# Side-chain swaps in a minibinder against 8-oxo-dGTP diphosphatase

The target was 8-oxo-dGTP diphosphatase from Bifidobacteriaceae.

Target sequence: MTNNLIAVVGAAIIQNGRILCAQRGSGKQLDGLWEFPGGKIEAGETPEVALEREIREELLCHIEVDRKICTSQYRYSFGTVELTTFVCHLLDDKPHLTEHKKFAWVEPNRLSDLEWAPVDQEAVRLLSENLQGADVLDEEGK

Starting binder sequence: GVVRARKRTERQMRAVKRPYIALLRQIDAREAIIARNGHRHPAHNQHLRRIIAALEAQAEPYRQRYRALRKRLFALNALERQLRQRQRQRNQ

A model of the two together, with the target as the first chain:
Amino acid sequence: MTNNLIAVVGAAIIQNGRILCAQRGSGKQLDGLWEFPGGKIEAGETPEVALEREIREELLCHIEVDRKICTSQYRYSFGTVELTTFVCHLLDDKPHLTEHKKFAWVEPNRLSDLEWAPVDQEAVRLLSENLQGADVLDEEGK
Amino acid sequence: GVVRARKRTERQMRAVKRPYIALLRQIDAREAIIARNGHRHPAHNQHLRRIIAALEAQAEPYRQRYRALRKRLFALNALERQLRQRQRQRNQ
């Protein structure tokens, strides 16, 4: 039995007042649920470096990691996941699929329309409750 | 060993990633033209969609190979962590 704390990072990528959401692919644990894209922190990485690497590998794009939204834990049957979610911004044109089933760019007040993985739900709540959503509007300054 | 295998896998991932991204850029360019055309140029859009479908078919083997290599890299990273953990336990 693994010793069960799986430290992961996730990116709430914000562009034009919308947040990139990713649907988990077939054959993966939590199939079909939505998440902020990311992955495991590897030895010797800071969370921010891990997130930049994961997004480069998984979405084939580059991000700037801005600030932390929250750290959440959820006990799944396969282990306890500790997810740290960050506000991020694209440095490239657009993300591309490799592993995920699909993407959606979603307004903060519509995030709850998606079915989220349990560990992601705190970040979703925080982004949804703040209609300006942790820098969602700061890019353009309405 | 594990270090050499990991570095080889990383090189293979980069080699697959390059042509994959090149095909994606060709798709993106044509999708942008379709978006600009809207409904005004249906024959041109139909032609572009046919080209996109062919590019997507060309890209899919690269996507699958990239996924397989990434999965291998994860397994090698996990093995390296396991071996380092065992070595630390022996030294303590």

Every complex was modelled, so structures and binding outcomes alike are predictions rather than measurements.

## 1. Arginine 67 to histidine

Arg67, on the binder's second helix, lay against target Thr98 and Glu99, hydrogen bonding to the threonine's backbone and forming a salt bridge with the glutamate. Predicted affinity after the swap to histidine was reduced, and the starting design remained the parent. The candidate could not be placed reliably, but a shorter, mostly neutral histidine would probably lose the salt bridge.

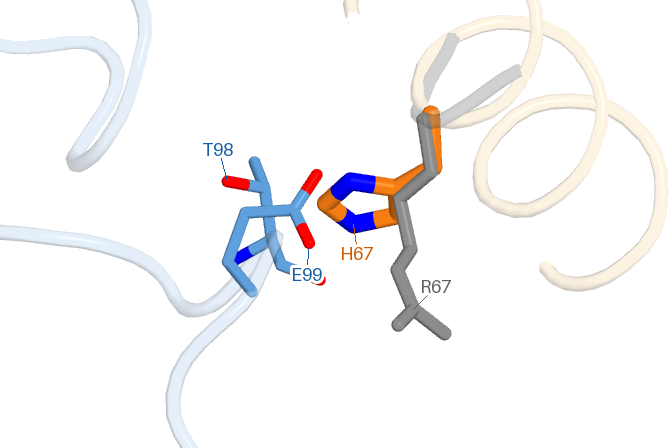
Arginine 67 (gray) to histidine (orange), overlaid on the parent's pose, with target Thr98 and Glu99 in blue. The close-ups each come from a single predicted structure, whose polar contacts are dashed; some don't hold up in repeat predictions, and the text doesn't count them.

## 2. Arginine 70 to histidine

One turn along, binder Arg70 formed salt bridges with Glu54 and Glu57 and touched Glu58, all on an acidic target helix. Weaker binding was computed for histidine here. No dependable pose emerged, though histidine presumably lacked the reach and charge to span two glutamates.

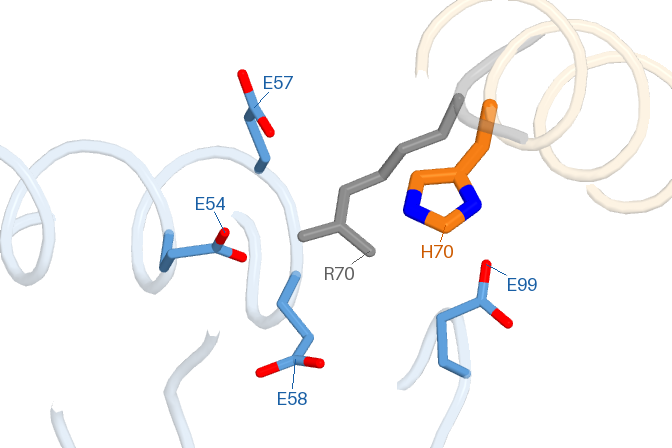
Arginine 70 to histidine on the parent's pose, with target Glu54, Glu57, Glu58 and Glu99.

## 3. Asparagine 77 to arginine

Asn77, farther along the second helix, only grazed target Glu42. What arginine did to predicted binding was improve it, and this candidate became the parent.

Arg77 rested against target Glu42 and Arg53 and made a salt bridge with Glu57. Another positive charge reaching the acidic helix apparently outweighed any repulsion from Arg53.

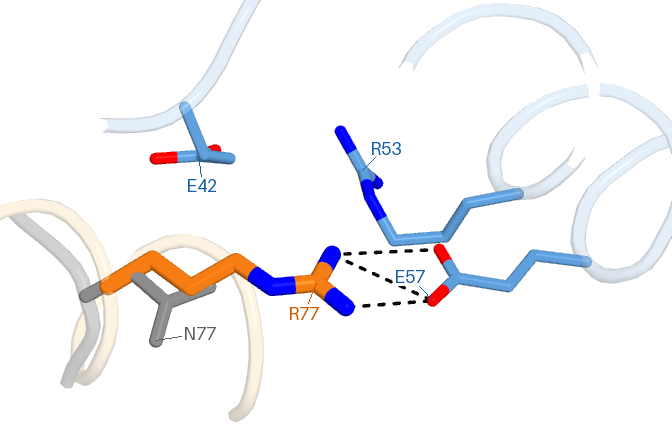
Asparagine 77 to arginine, with target Glu42, Arg53 and Glu57.

## 4. Leucine 24 to proline

Leu24, on the binder's first helix, leaned on His96 in a target loop. With proline, the modelled association seemed to deteriorate sharply. The binder's placement was uncertain. Proline lacks the backbone amide hydrogen that a helix relies on, so it may have distorted the segment facing this loop.

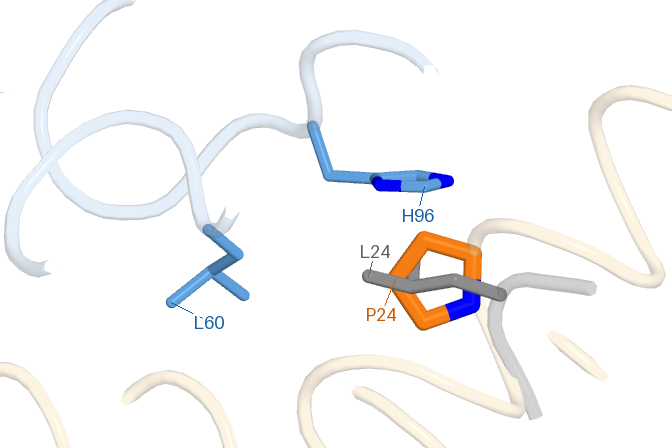
Leucine 24 to proline on the parent's pose, with target Leu60 and His96.

## 5. Leucine 24 to asparagine

The same leucine, resting on target His96, was next swapped for asparagine. Predicted affinity was greatly improved, and the parent now carried Asn24 alongside Arg77.

Asn24 still lay against His96 but also hydrogen bonded to it, and binder Ile21 settled onto that histidine too. A polar group of roughly leucine's size probably suited the imidazole ring better than hydrocarbon did. The gain came although binder Arg25 lost its salt bridge to target Asp93, and Arg77 its contact with target Glu42.

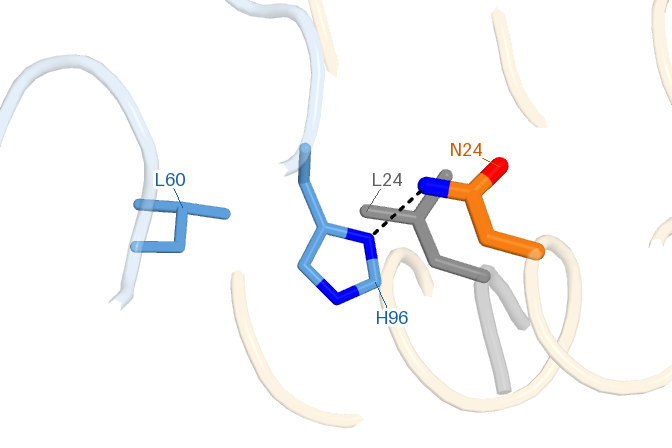
Leucine 24 to asparagine, with target Leu60 and His96.

## 6. Arginine 77 to tyrosine

In this parent, Arg77 paired with target Glu57 while sitting near target Arg53. Much weaker binding was computed for tyrosine. There was no trustworthy pose to inspect, but the swap removed the charge, and the rigid ring may also have been hard to accommodate.

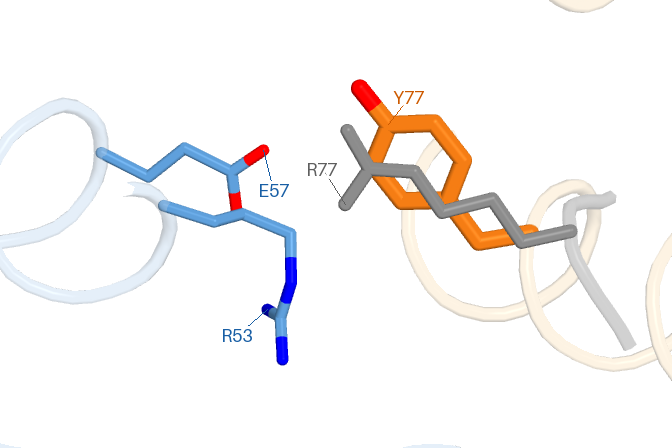
Arginine 77 to tyrosine on the parent's pose, with target Arg53 and Glu57.

## 7. Arginine 81 to tyrosine

Arg81, late in the binder's second helix, formed a salt bridge with Glu42 in a target loop. What tyrosine did to predicted binding was essentially nothing, so the parent stood. Tyr81 lay against target Ala43 instead. Either that contact compensated, or the salt bridge had contributed little.

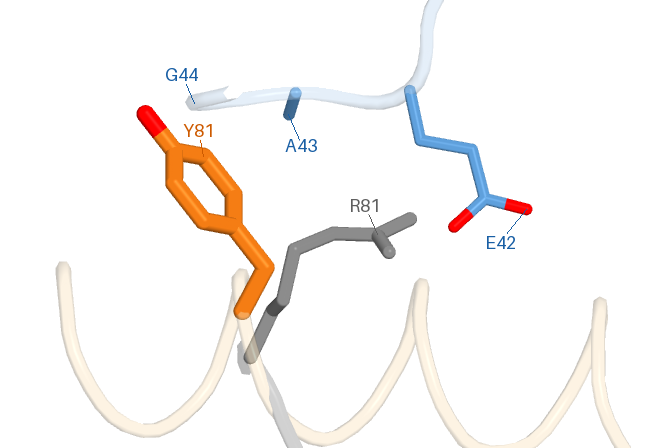
Arginine 81 to tyrosine, with target Glu42, Ala43 and Gly44.

## 8. Arginine 70 to isoleucine

Binder Arg70 now bridged target Glu54, Glu57 and Glu58, with the like charge of Arg53 nearby. With isoleucine, the predicted association seemed to deteriorate severely. The model settled on no clear arrangement. A short hydrocarbon would likely leave the clustered carboxylates without an important counter-charge.

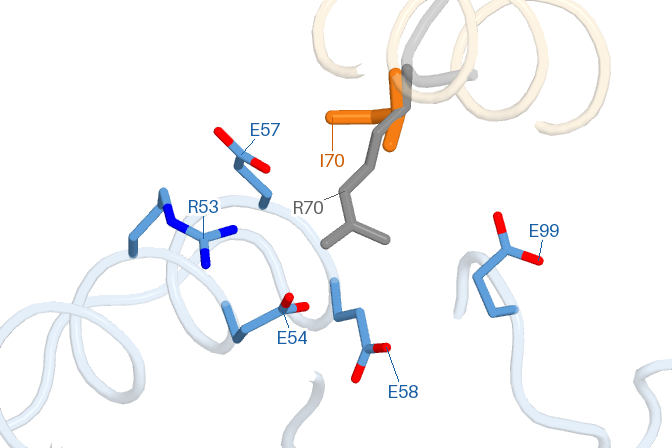
Arginine 70 to isoleucine on the parent's pose, with target Arg53, Glu54, Glu57, Glu58 and Glu99.

## 9. Proline 42 to histidine

Binder Pro42, early in the second helix, had no consistent contact with the target. Predicted affinity after the swap to histidine was about the same, and proline was kept. His42 found no partner either, as expected for a position away from the interface.

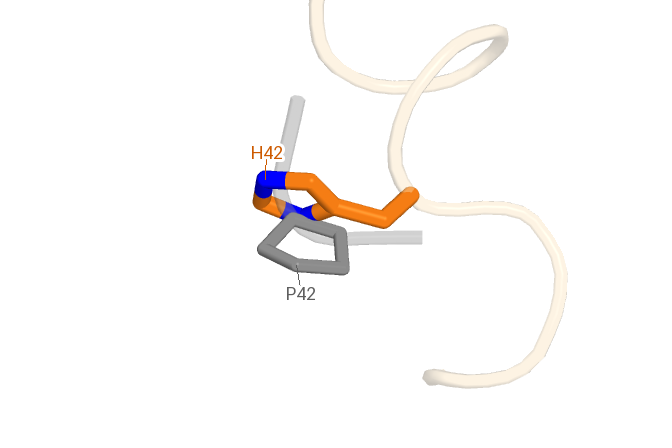
Proline 42 to histidine, with no target residue near enough to show.

## 10. Isoleucine 21 to arginine

Ile21, on the first helix, nestled against target Leu60 and His96. Much weaker binding was computed for arginine.

Arg21 traded those contacts for a salt bridge with target Asp93, and binder Asn24 lost its hydrogen bond to His96. New hydrogen bonds ran from binder Asp28 to His96 and from binder Arg67 to the target's Thr98 backbone. These apparently could not replace the nonpolar packing and the asparagine's bond.

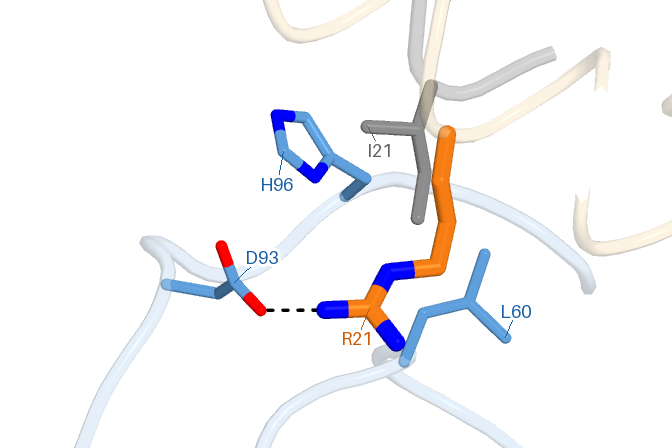
Isoleucine 21 to arginine, with target Leu60, Asp93 and His96.

## 11. Phenylalanine 74 to lysine

Phe74, on the second helix, merely brushed target Glu42, Arg53, Glu54 and Glu57. What lysine did to predicted binding was improve it, and Lys74 joined Asn24 and Arg77 in the parent.

The lysine made no persistent contact, although binder Arg25 regained its salt bridge with target Asp93. Local contacts did not explain the gain. Possibly a positive charge suited this largely acidic neighbourhood better than an aromatic ring.

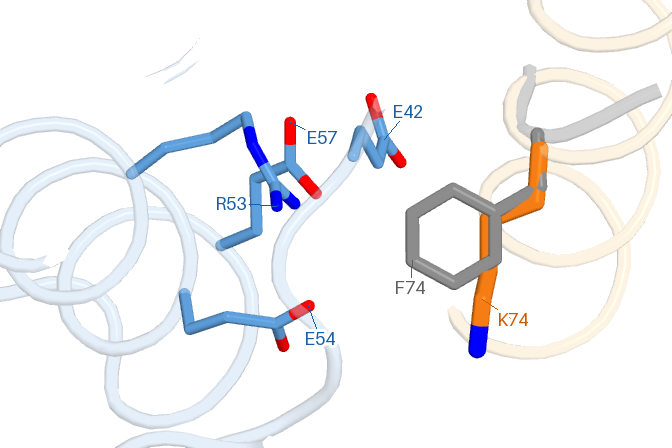
Phenylalanine 74 to lysine, with target Glu42, Arg53, Glu54 and Glu57.

## 12. Isoleucine 21 to arginine

This swap recurred in the Lys74 parent, where Ile21 still touched target Leu60 and His96. With arginine, the modelled association again seemed to deteriorate, though less steeply.

Arg21 paired with target Asp93 while binder Arg25 let go of it, and target His96 again hydrogen bonded to binder Asp28 instead of Asn24. The candidate appeared to sacrifice packing merely to exchange one salt bridge for another.

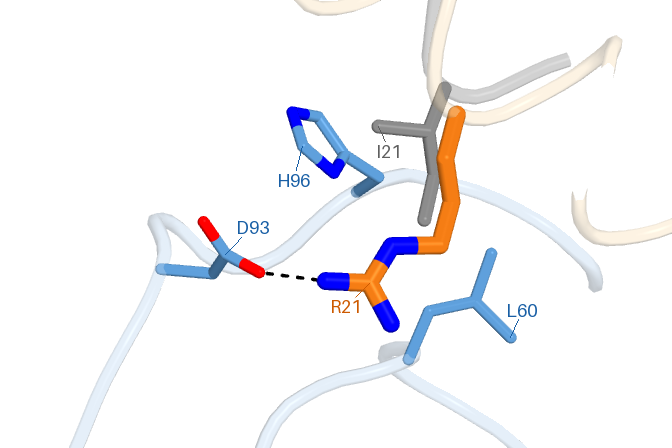
Isoleucine 21 to arginine in the Lys74 parent, with target Leu60, Asp93 and His96.

## 13. Arginine 70 to glutamate

The parent's Arg70 held salt bridges to target Glu54 and Glu57. Predicted affinity after the swap to glutamate was greatly reduced. The pose was unreliable, but an acid facing these acids would probably be repelled. All three replacements tried here removed a full positive charge, and all fared worse.

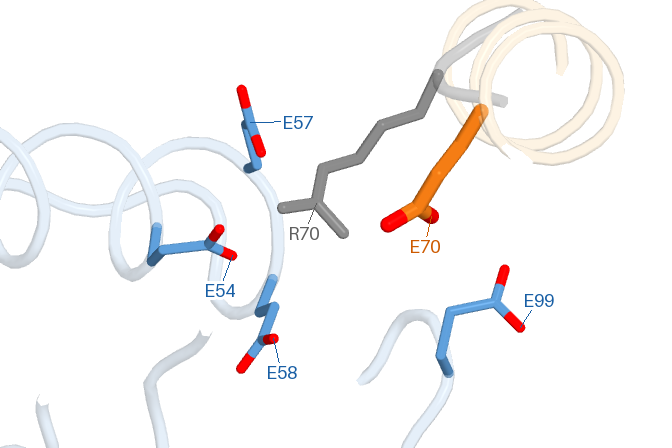
Arginine 70 to glutamate, with target Glu54, Glu57, Glu58 and Glu99.

## 14. Leucine 73 to glycine

Leu73, on the second helix, made only glancing contact with target Glu57. Essentially unaltered binding was computed for glycine, and leucine stayed.

Gly73 had no lasting contact, while binder Arg70 gained a salt bridge to target Glu99 and no longer sat close to target Arg53. The leucine seemed to add little to the interface, though glycine generally makes a helix less stable.

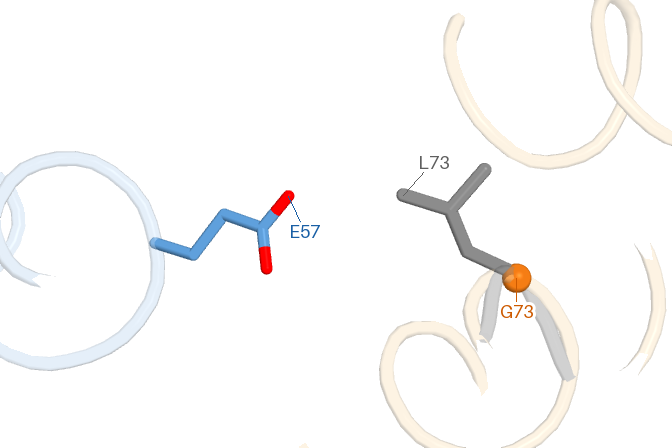
Leucine 73 to glycine, with target Glu57.

## 15. Arginine 77 to leucine

Binder Arg77 still formed its salt bridge with target Glu57, close to Arg53. What leucine did to predicted binding, relative to the parent, was reduce it.

Leu77 did not engage the target, and an added bridge from binder Arg70 to target Glu58 did not make up the difference. Since asparagine, tyrosine and leucine all trailed arginine, this position probably needed both charge and reach.

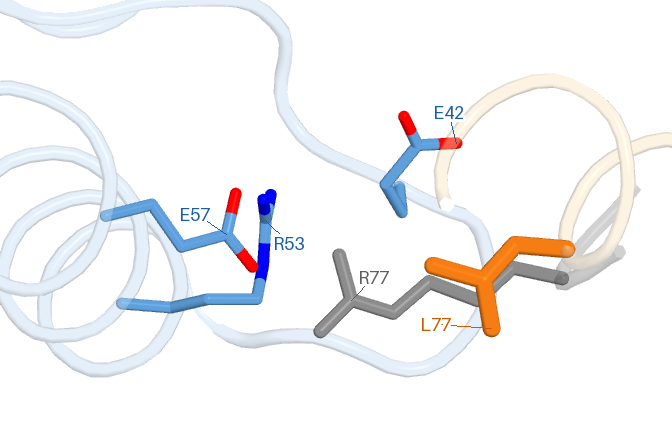
Arginine 77 to leucine, with target Glu42, Arg53 and Glu57.

## 16. Isoleucine 21 to serine

Binder Ile21, lying against target Leu60 and His96, was swapped for the small, polar serine. Predicted affinity was reduced.

Ser21 made no stable contact, and binder Asn24 and Arg25 lost their bonds to target His96 and Asp93. Binder Asp28, Glu31 and Arg70 gained polar links to target His96, Lys94 and Glu58, respectively. Because the Asn24 bond vanished with both serine and arginine, isoleucine may have helped position the histidine for it.

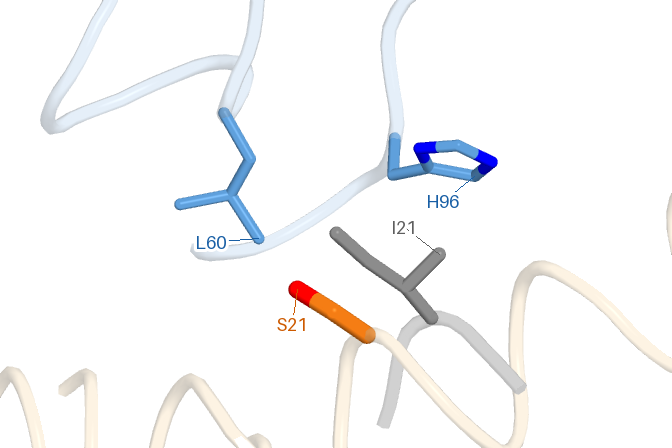
Isoleucine 21 to serine, with target Leu60 and His96.

## 17. Aspartate 28 to glutamate

Asp28, on the first helix, sat against target Lys94 and formed a salt bridge with it. With glutamate, the predicted association seemed to hold, and the parent was retained.

The longer Glu28 only skimmed target Lys94 and His96, while binder Arg70 picked up a bridge to target Glu58. The Lys94 pairing was perhaps a minor contributor, or its loss was offset.

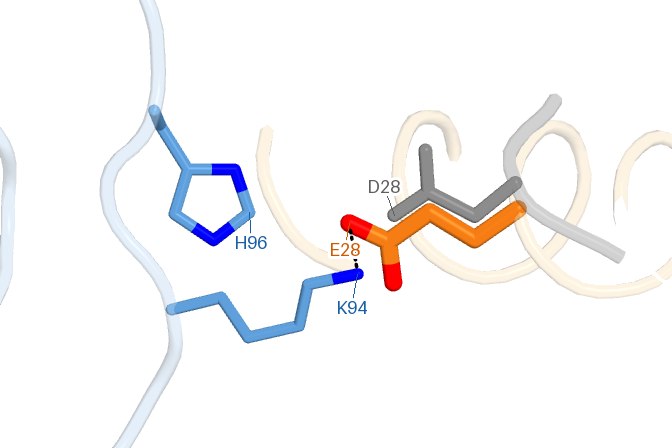
Aspartate 28 to glutamate, with target Lys94 and His96.

## 18. Tyrosine 66 to arginine

Tyr66, on the second helix, fitted against target Glu57, Leu60 and Thr98 and hydrogen bonded to the Glu57 backbone. Far weaker binding was computed for arginine.

The binder adopted a different pose, in which its Arg66 paired with target Glu64 and Asp66. The tyrosine had touched both the acidic helix and the neighbouring loops, so it probably anchored the original arrangement.

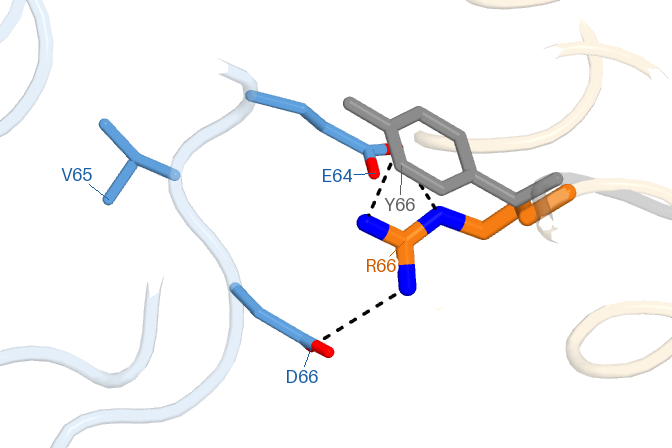
Tyrosine 66 to arginine, with the parent overlaid on the new pose beside target Glu64, Val65 and Asp66.

## The best design and what the target wants

The best design carried three swaps: leucine 24 to asparagine, phenylalanine 74 to lysine and asparagine 77 to arginine. It was predicted to bind far better than the start, with a confidently modelled interface.

Final binder sequence: GVVRARKRTERQMRAVKRPYIALNRQIDAREAIIARNGHRHPAHNQHLRRIIAALEAQAEPYRQRYRALRKRLKALRALERQLRQRQRQRNQ

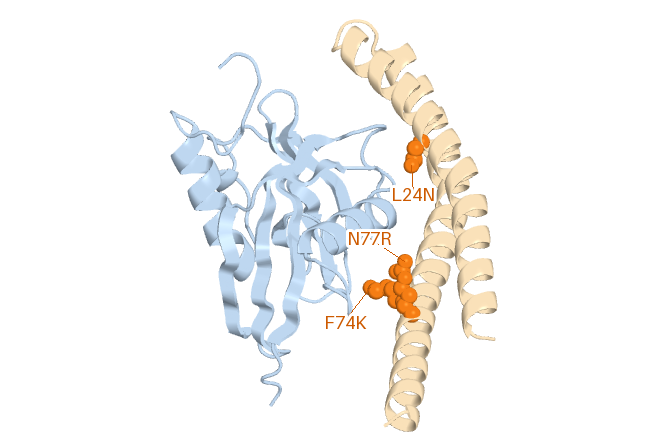
The final complex, with the target pale blue, the binder pale orange and the side chains that differ from the start as orange spheres.

On the binder's first helix, the predictions favored nonpolar Ile21 against target Leu60 and His96, beside a compact hydrogen-bonding Asn24. On the second, they favored aromatic Tyr66 and long, positive side chains: Arg67 for target Glu99, Arg70 for Glu54 and Glu57, and Arg77 for Glu57. Lysine was preferred to phenylalanine at 74 even without a steady partner. Binder Lys17, Tyr20, Arg25 and Arg63 also contacted the target but were never varied, while positions 28, 42, 73 and 81 each tolerated the one swap tried.

The predictions argued against removing or reversing the charges at 67, 70 and 77, putting proline at 24, and trading the packing of Ile21 or Tyr66 for a new salt bridge.